# Nanobody replacements against a DUF6294 domain-containing protein

The target is a DUF6294 domain-containing protein from Arachidicoccus sp. BS20.

Target sequence: MPHKSFAFQEIRKGDCTIFSGATFTLYANGAINWRCNIKSSDSGDEWDGYIICYNANNVELWREHFHFDIHDGNVIKRWDETRKPDTKKAHSFNEANRIVFTCNC

Starting nanobody, numbered sequentially along its chain: QVQLVESGGGLVQAGGSLRLSCAASGFLSNVDRMAWYRQAPGKEREWVAAINVIRGSRRYADSVKGRFTISRDNAKNTVYLQMNSLKPEDTAVYYCNVRERISDTVNRDYWGQGTQVTVSA

Predicted structure:
Amino acid sequence: MPHKSFAFQEIRKGDCTIFSGATFTLYANGAINWRCNIKSSDSGDEWDGYIICYNANNVELWREHFHFDIHDGNVIKRWDETRKPDTKKAHSFNEANRIVFTCNC
Amino acid sequence: QVQLVESGGGLVQAGGSLRLSCAASGFLSNVDRMAWYRQAPGKEREWVAAINVIRGSRRYADSVKGRFTISRDNAKNTVYLQMNSLKPEDTAVYYCNVRERISDTVNRDYWGQGTQVTVSA
């Protein structure tokens, strides 16, 4: 299936780290995958934010809310989440150009 | 200078309840998390519960889930821990923790002096 993959460098917010090598994948049918290794130095923390897709003119095509509970502090966890096909994302697949992960922890 | 003062500890029989309070003195402008930790003799300090000030979400260690409730006063930098169905294994010094966001990547932690909770069989 046709897809577009986007790689991310390390992301730091507060006590939280998403390690370098995180990836986001958009499939032609509008399915998406987010995959990273993540840690907080605090137990009972949470990562909350949006993945936002833009076209080449920096016009927002869509956004998805993402949330991850970081139960155990100072333990690296894998966050691997797939969302089912979506007609809106499928319609904008050819235009999709840039992915931004805006978040707080 | 900021100081946190815990209160509400004491001696209680197993199955009993206690309510801990933690009040901040001094100025805190950007609190984003409040939490309770505990330390039993000979053990490392362990996390008990946390509340996210911005989102309002609450998190608990597995050992206390369903028995303990964290809450805060939205108008104050005050955090509470309601402890129900207490067990001897809950015996510890309980510490309040307040997290201040200094910048996008830097937090500052404040700790109280602790309050003793003793649960007798």

All structures and binding effects described here are computed, not measured.

## D32L/R59Y/R99M

The binder's D32 in CDR1 grazes target C105. Its R59 in CDR2 forms salt bridges with target E46 and D69 and contacts G44 and H67, while its R99 in CDR3 pairs with target D15, D42 and D45. D32L/R59Y/R99M is predicted to render the binder far less potent, and no reliable complex emerges. Removing two positive charges from an acidic surface probably hurts, though the replacements cannot be judged separately. The starting design remains the reference.

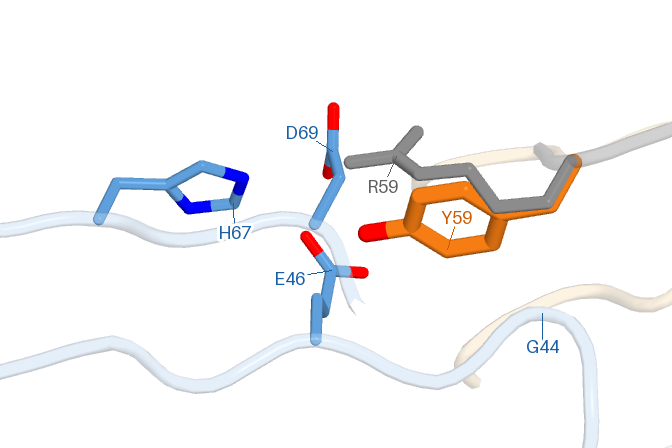
R59Y, overlaid on the earlier pose near target G44, E46, H67 and D69, with the old side chain gray, the new one orange and target residues blue. Here and below, any dashes link polar atoms that lie close in one sampled model; some don't hold up in repeat predictions, and the text doesn't count them.

## D109K

The binder's D109 in CDR3 lies close to the like-charged target D42. Variant D109K behaves as a greatly improved binder in the model. The lysine forms salt bridges with target D15 and D42 and a hydrogen bond with S41. Turning repulsion into attraction likely outweighs the loss of a hydrogen bond between binder R101 and target N104. This variant becomes the reference.

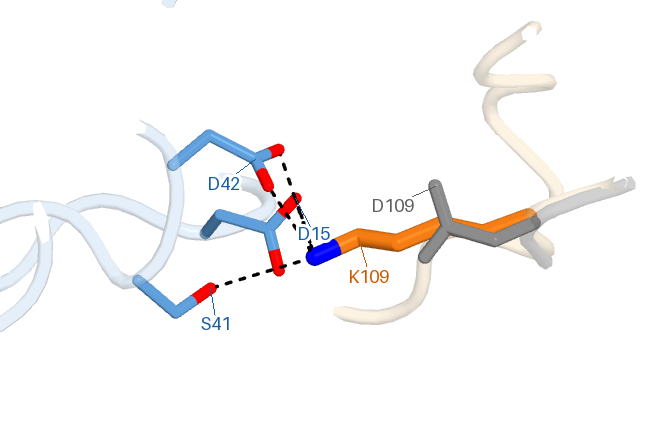
D109K beside target D15, S41 and D42.

## A50L

The binder's A50 in CDR2 just reaches target G44. As for A50L, predicted binding ends up much worse, with no dependable placement on the target. There is probably too little room for leucine where the proteins approach so closely. A50 stays.

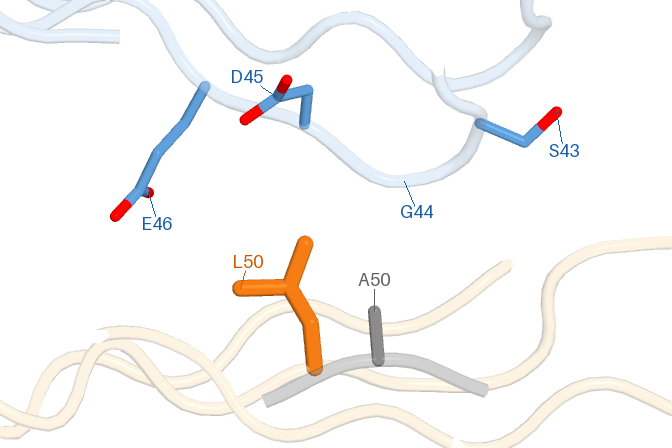
A50L beside target S43, G44, D45 and E46.

## N107D

The binder's N107 in CDR3 rests against target G14 and D15 and hydrogen-bonds to D15. N107D appears to impair predicted binding. Aspartate touches the same loop and bonds to the backbone of target D15, but its negative charge now sits near D15 and D42, a likely source of repulsion. N107 is kept.

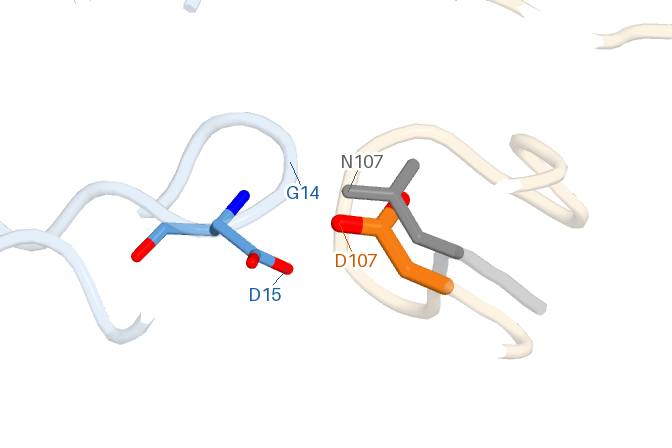
N107D beside target G14 and D15.

## D32N

The binder's D32 makes only glancing contact with target C105. If D32N is made, the binder is expected to bind better. Asparagine lightly touches target N104 and C105, and binder N52 gains a hydrogen bond to target E46. Shedding a negative charge near an acidic surface, while staying small and polar, may be what helps. D32N joins the reference.

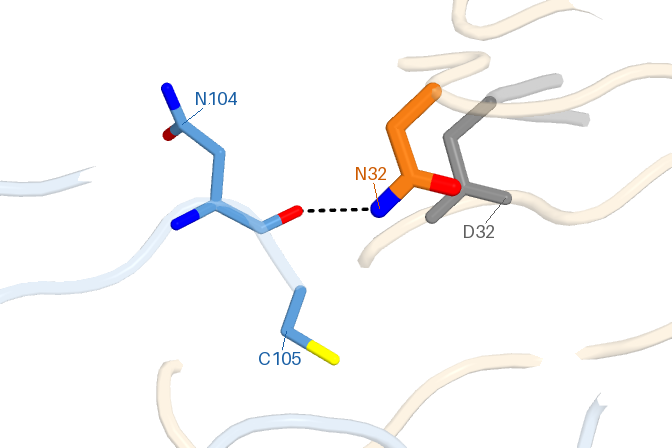
D32N beside target N104 and C105.

## R108K

The binder's R108 in CDR3 has no lasting contact with the target. Built from the reference, the R108K variant is predicted to be neither stronger nor weaker. Lysine keeps the charge and also stays clear of the target, and a lost contact between binder W47 and target H71 seems to cost little. The reference is unchanged.

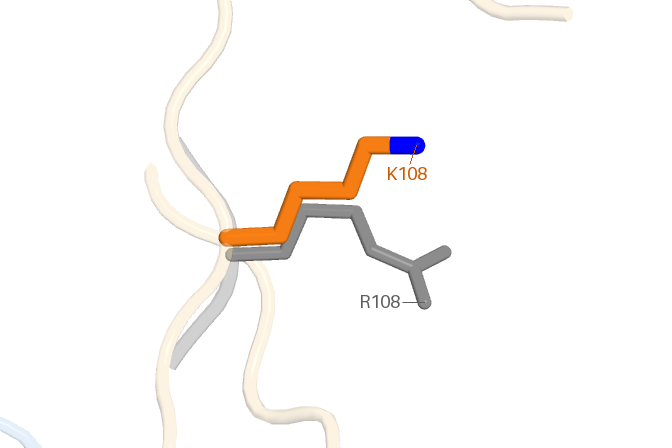
R108K, with no target residue close enough to draw.

## I54V

The binder's I54 in CDR2 brushes target N104. I54V renders the binder neither more nor less potent in the prediction. Valine keeps the same light touch, suggesting that the extra methyl group of isoleucine contributes little. I54 stays.

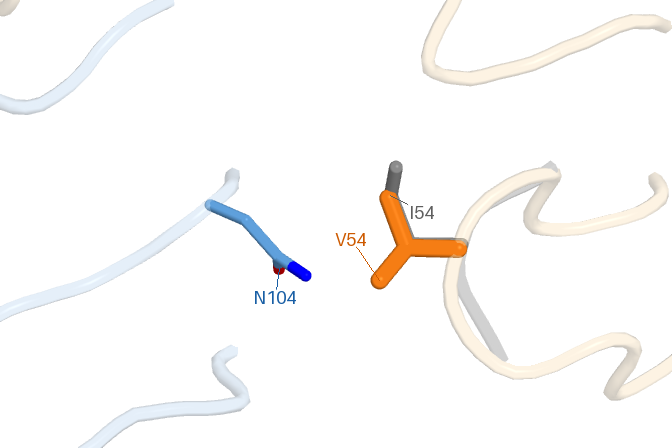
I54V beside target N104.

## R33S

The binder's R33 in CDR1 lies against target D42 and hydrogen-bonds to the backbone of S43. Variant R33S is modelled as a severely compromised binder, and its position on the target becomes uncertain. Serine presumably lacks both the reach and the positive charge that suit this acidic loop. R33 is retained.

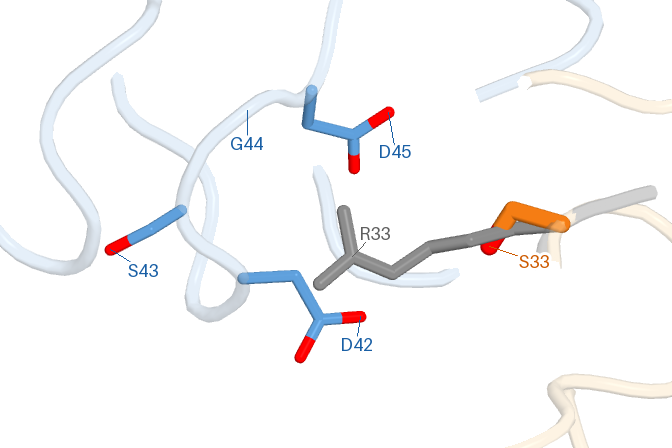
R33S, overlaid on the earlier pose near target D42, S43, G44 and D45.

## R55D

The binder's R55 in CDR2 forms salt bridges with target E46 and D48 and leans on H67. With R55D, the binder ends up binding far worse in the model, and no trustworthy arrangement is found. The replacement puts a carboxylate opposite two others, probably exchanging attraction for repulsion. R55 stays.

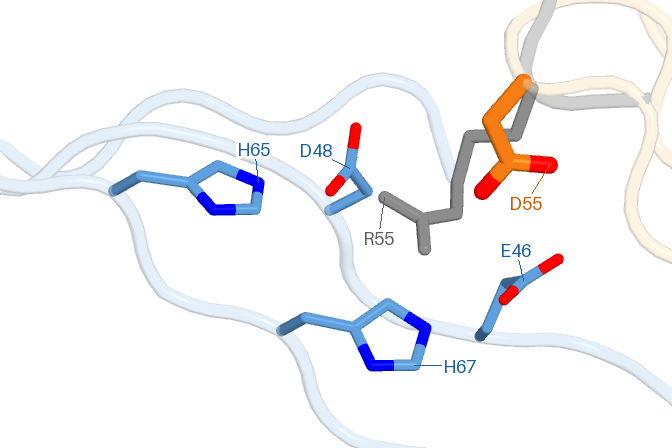
R55D, overlaid on the earlier pose near target E46, D48, H65 and H67.

## R99K

The binder's R99 pairs with target D15, D42 and D45. R99K appears to impair computed binding. Lysine keeps these salt bridges, but neighbouring contacts shift: binder R33 trades its packing against target D42 for a salt bridge with D45, and binder N107 loses touch with target G14. Arginine's broad guanidinium group may organize the aspartate cluster better than a single amine can. R99 is kept.

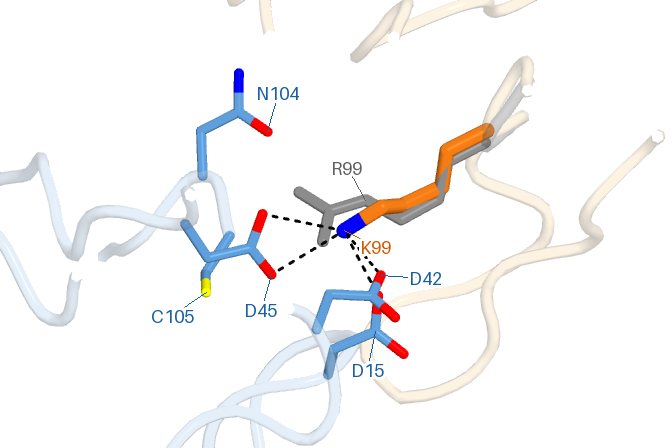
R99K among target D15, D42, D45, N104 and C105.

## N32D/R55K/S57D

The binder's N32 grazes target N104 and C105, its R55 pairs with target E46 and D48, and its S57 in CDR2 hydrogen-bonds to target E46. If N32D/R55K/S57D is made, the binder is expected to bind much worse, and the model cannot place it reliably. N32D undoes an earlier gain, and S57D plausibly repels target E46, but the share of each replacement, including R55K, is unknown. None is carried forward.

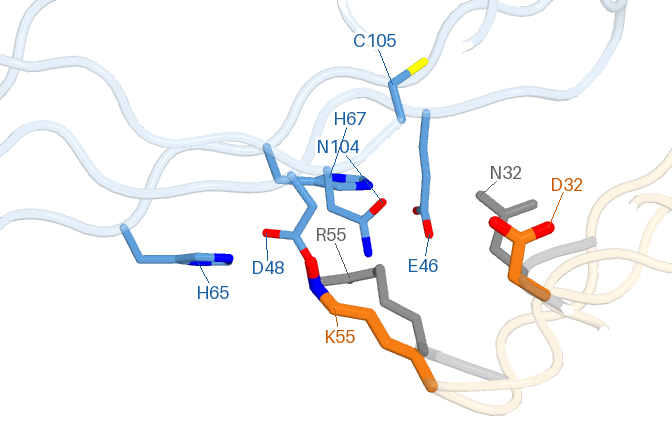
R55K and N32D with target E46, D48, H65, H67, N104 and C105.

## N32F

The binder's N32 sits in light contact with target N104 and C105. The N32F variant is predicted to be weaker than the reference. The ring presses against both residues, and binder R33, Y37 and N52 gain hydrogen bonds. However, binder R33 loses its packing with target D42, binder S57 its bond to target E46, and binder R59 its contact with target G44. The bulk may push the binder into a poorer fit. N32 stays.

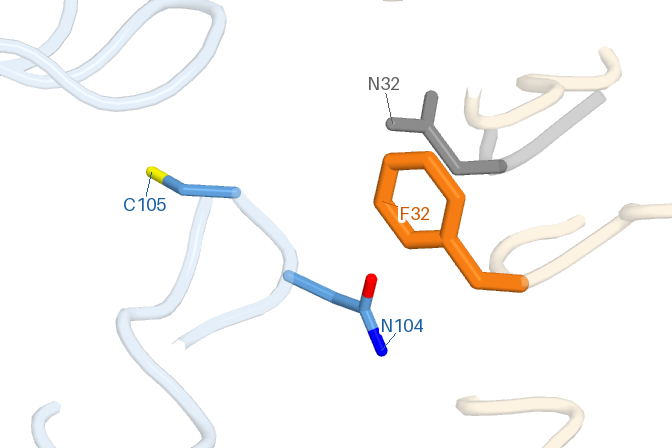
N32F beside target N104 and C105.

## N107T

The binder's N107 contacts target G14 and hydrogen-bonds to D15. N107T is predicted to render the binder less potent. Threonine preserves these interactions, and binder R101 gains contact with target G14, so the contacts do not explain the loss. Since aspartate also falls short, the neutral amide itself may matter. N107 is retained.

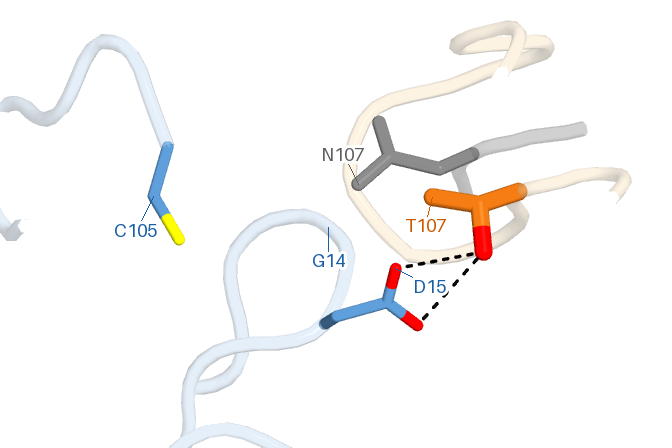
N107T beside target G14, D15 and C105.

## R99F

The binder's R99 sits among target D15, D42 and D45, forming salt bridges with each. Variant R99F behaves as a badly compromised binder in the model, yielding no credible complex. An uncharged ring cannot compensate the clustered carboxylates, which likely explains why it fares worse than lysine. R99 stays.

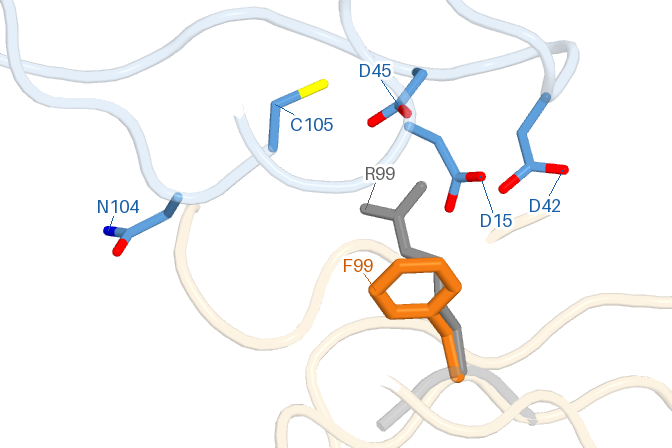
R99F, overlaid on the earlier pose near target D15, D42, D45, N104 and C105.

## S29F/R59K/R108K

The binder's S29 in CDR1 and R108 make no persistent target contact, while its R59 lies against target G44 and pairs with E46 and D69. As for S29F/R59K/R108K, predicted binding ends up better. Binder F29 and K108 remain away from the target, and K59 keeps target G44 and D69 but gives up E46. Elsewhere, binder R33 and R101 gain hydrogen bonds to the backbone of target G44 and C103, respectively, and binder I54 settles against target N104.

A subtle reseating of the loops may be responsible. R108K alone makes no apparent difference, and neither of the other replacements is tested singly, so none can take the credit. All three enter the reference.

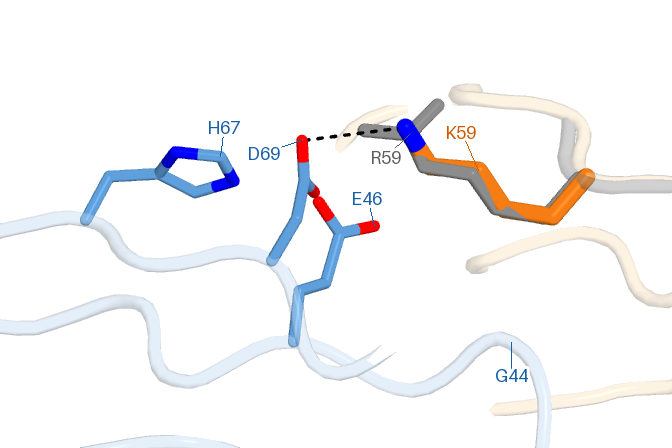
R59K beside target G44, E46, H67 and D69.

## R99K with S29F/R59K/R108K

In the updated reference, binder R99 still pairs with target D15, D42 and D45. R99K appears to impair predicted binding here too. Its salt bridges persist and binder R33 gains one with target D42, but binder N32 loses a hydrogen bond it makes in the reference to the backbone of target N104. The repeated result suggests that arginine's shape matters along with its charge. R99 is kept.

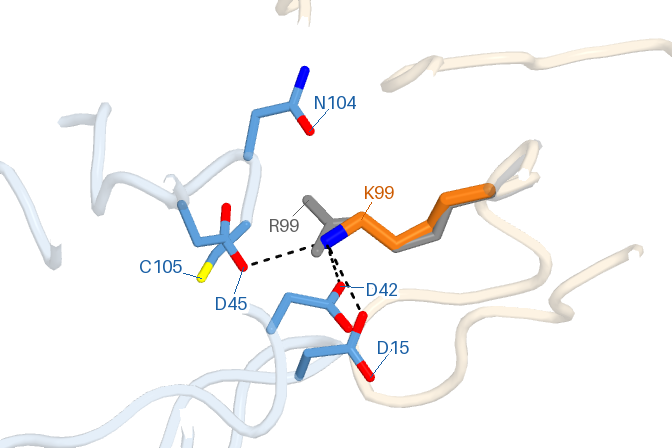
R99K in the updated reference, among target D15, D42, D45, N104 and C105.

## The resulting design

The best design carries S29F/D32N/R59K/R108K/D109K. It is predicted to bind far better than the starting nanobody, and its interface is modelled with confidence.

Its sequence: QVQLVESGGGLVQAGGSLRLSCAASGFLFNVNRMAWYRQAPGKEREWVAAINVIRGSRKYADSVKGRFTISRDNAKNTVYLQMNSLKPEDTAVYYCNVRERISDTVNKKYWGQGTQVTVSA

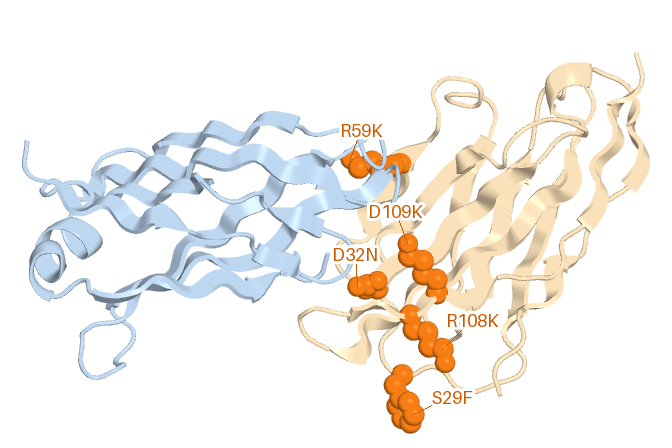
The whole complex, with the target pale blue, the binder pale orange and side chains that differ from the start as orange spheres.

## What this target wants

The predictions favor positive side chains facing the target's acidic patches. The cluster of target D15, D42 and D45 is best served by arginine at binder 99, with lysine at 109 and arginine at 33 alongside. On the target's strands, E46 and D48 suit binder R55, and D69 pairs with either arginine or lysine at binder 59.

Neutral polar residues complete the interface: asparagine is favored at binder 32 and 107, while binder N52 and S57 hydrogen-bond to target E46. Binder W47 against target S43, G44 and H71, binder R101 bonded to the backbone of target C103 and C105, and binder D104 paired with target K13 also contribute contacts, though none is varied here. Binder positions 54 and 108 tolerate conservative replacements.

The predictions argue against acidic residues at binder 32, 55, 107 and 109, extra bulk at 32 and 50, and giving up the arginines at 33 and 99, even for a residue that, like lysine at 99, keeps the same salt bridges.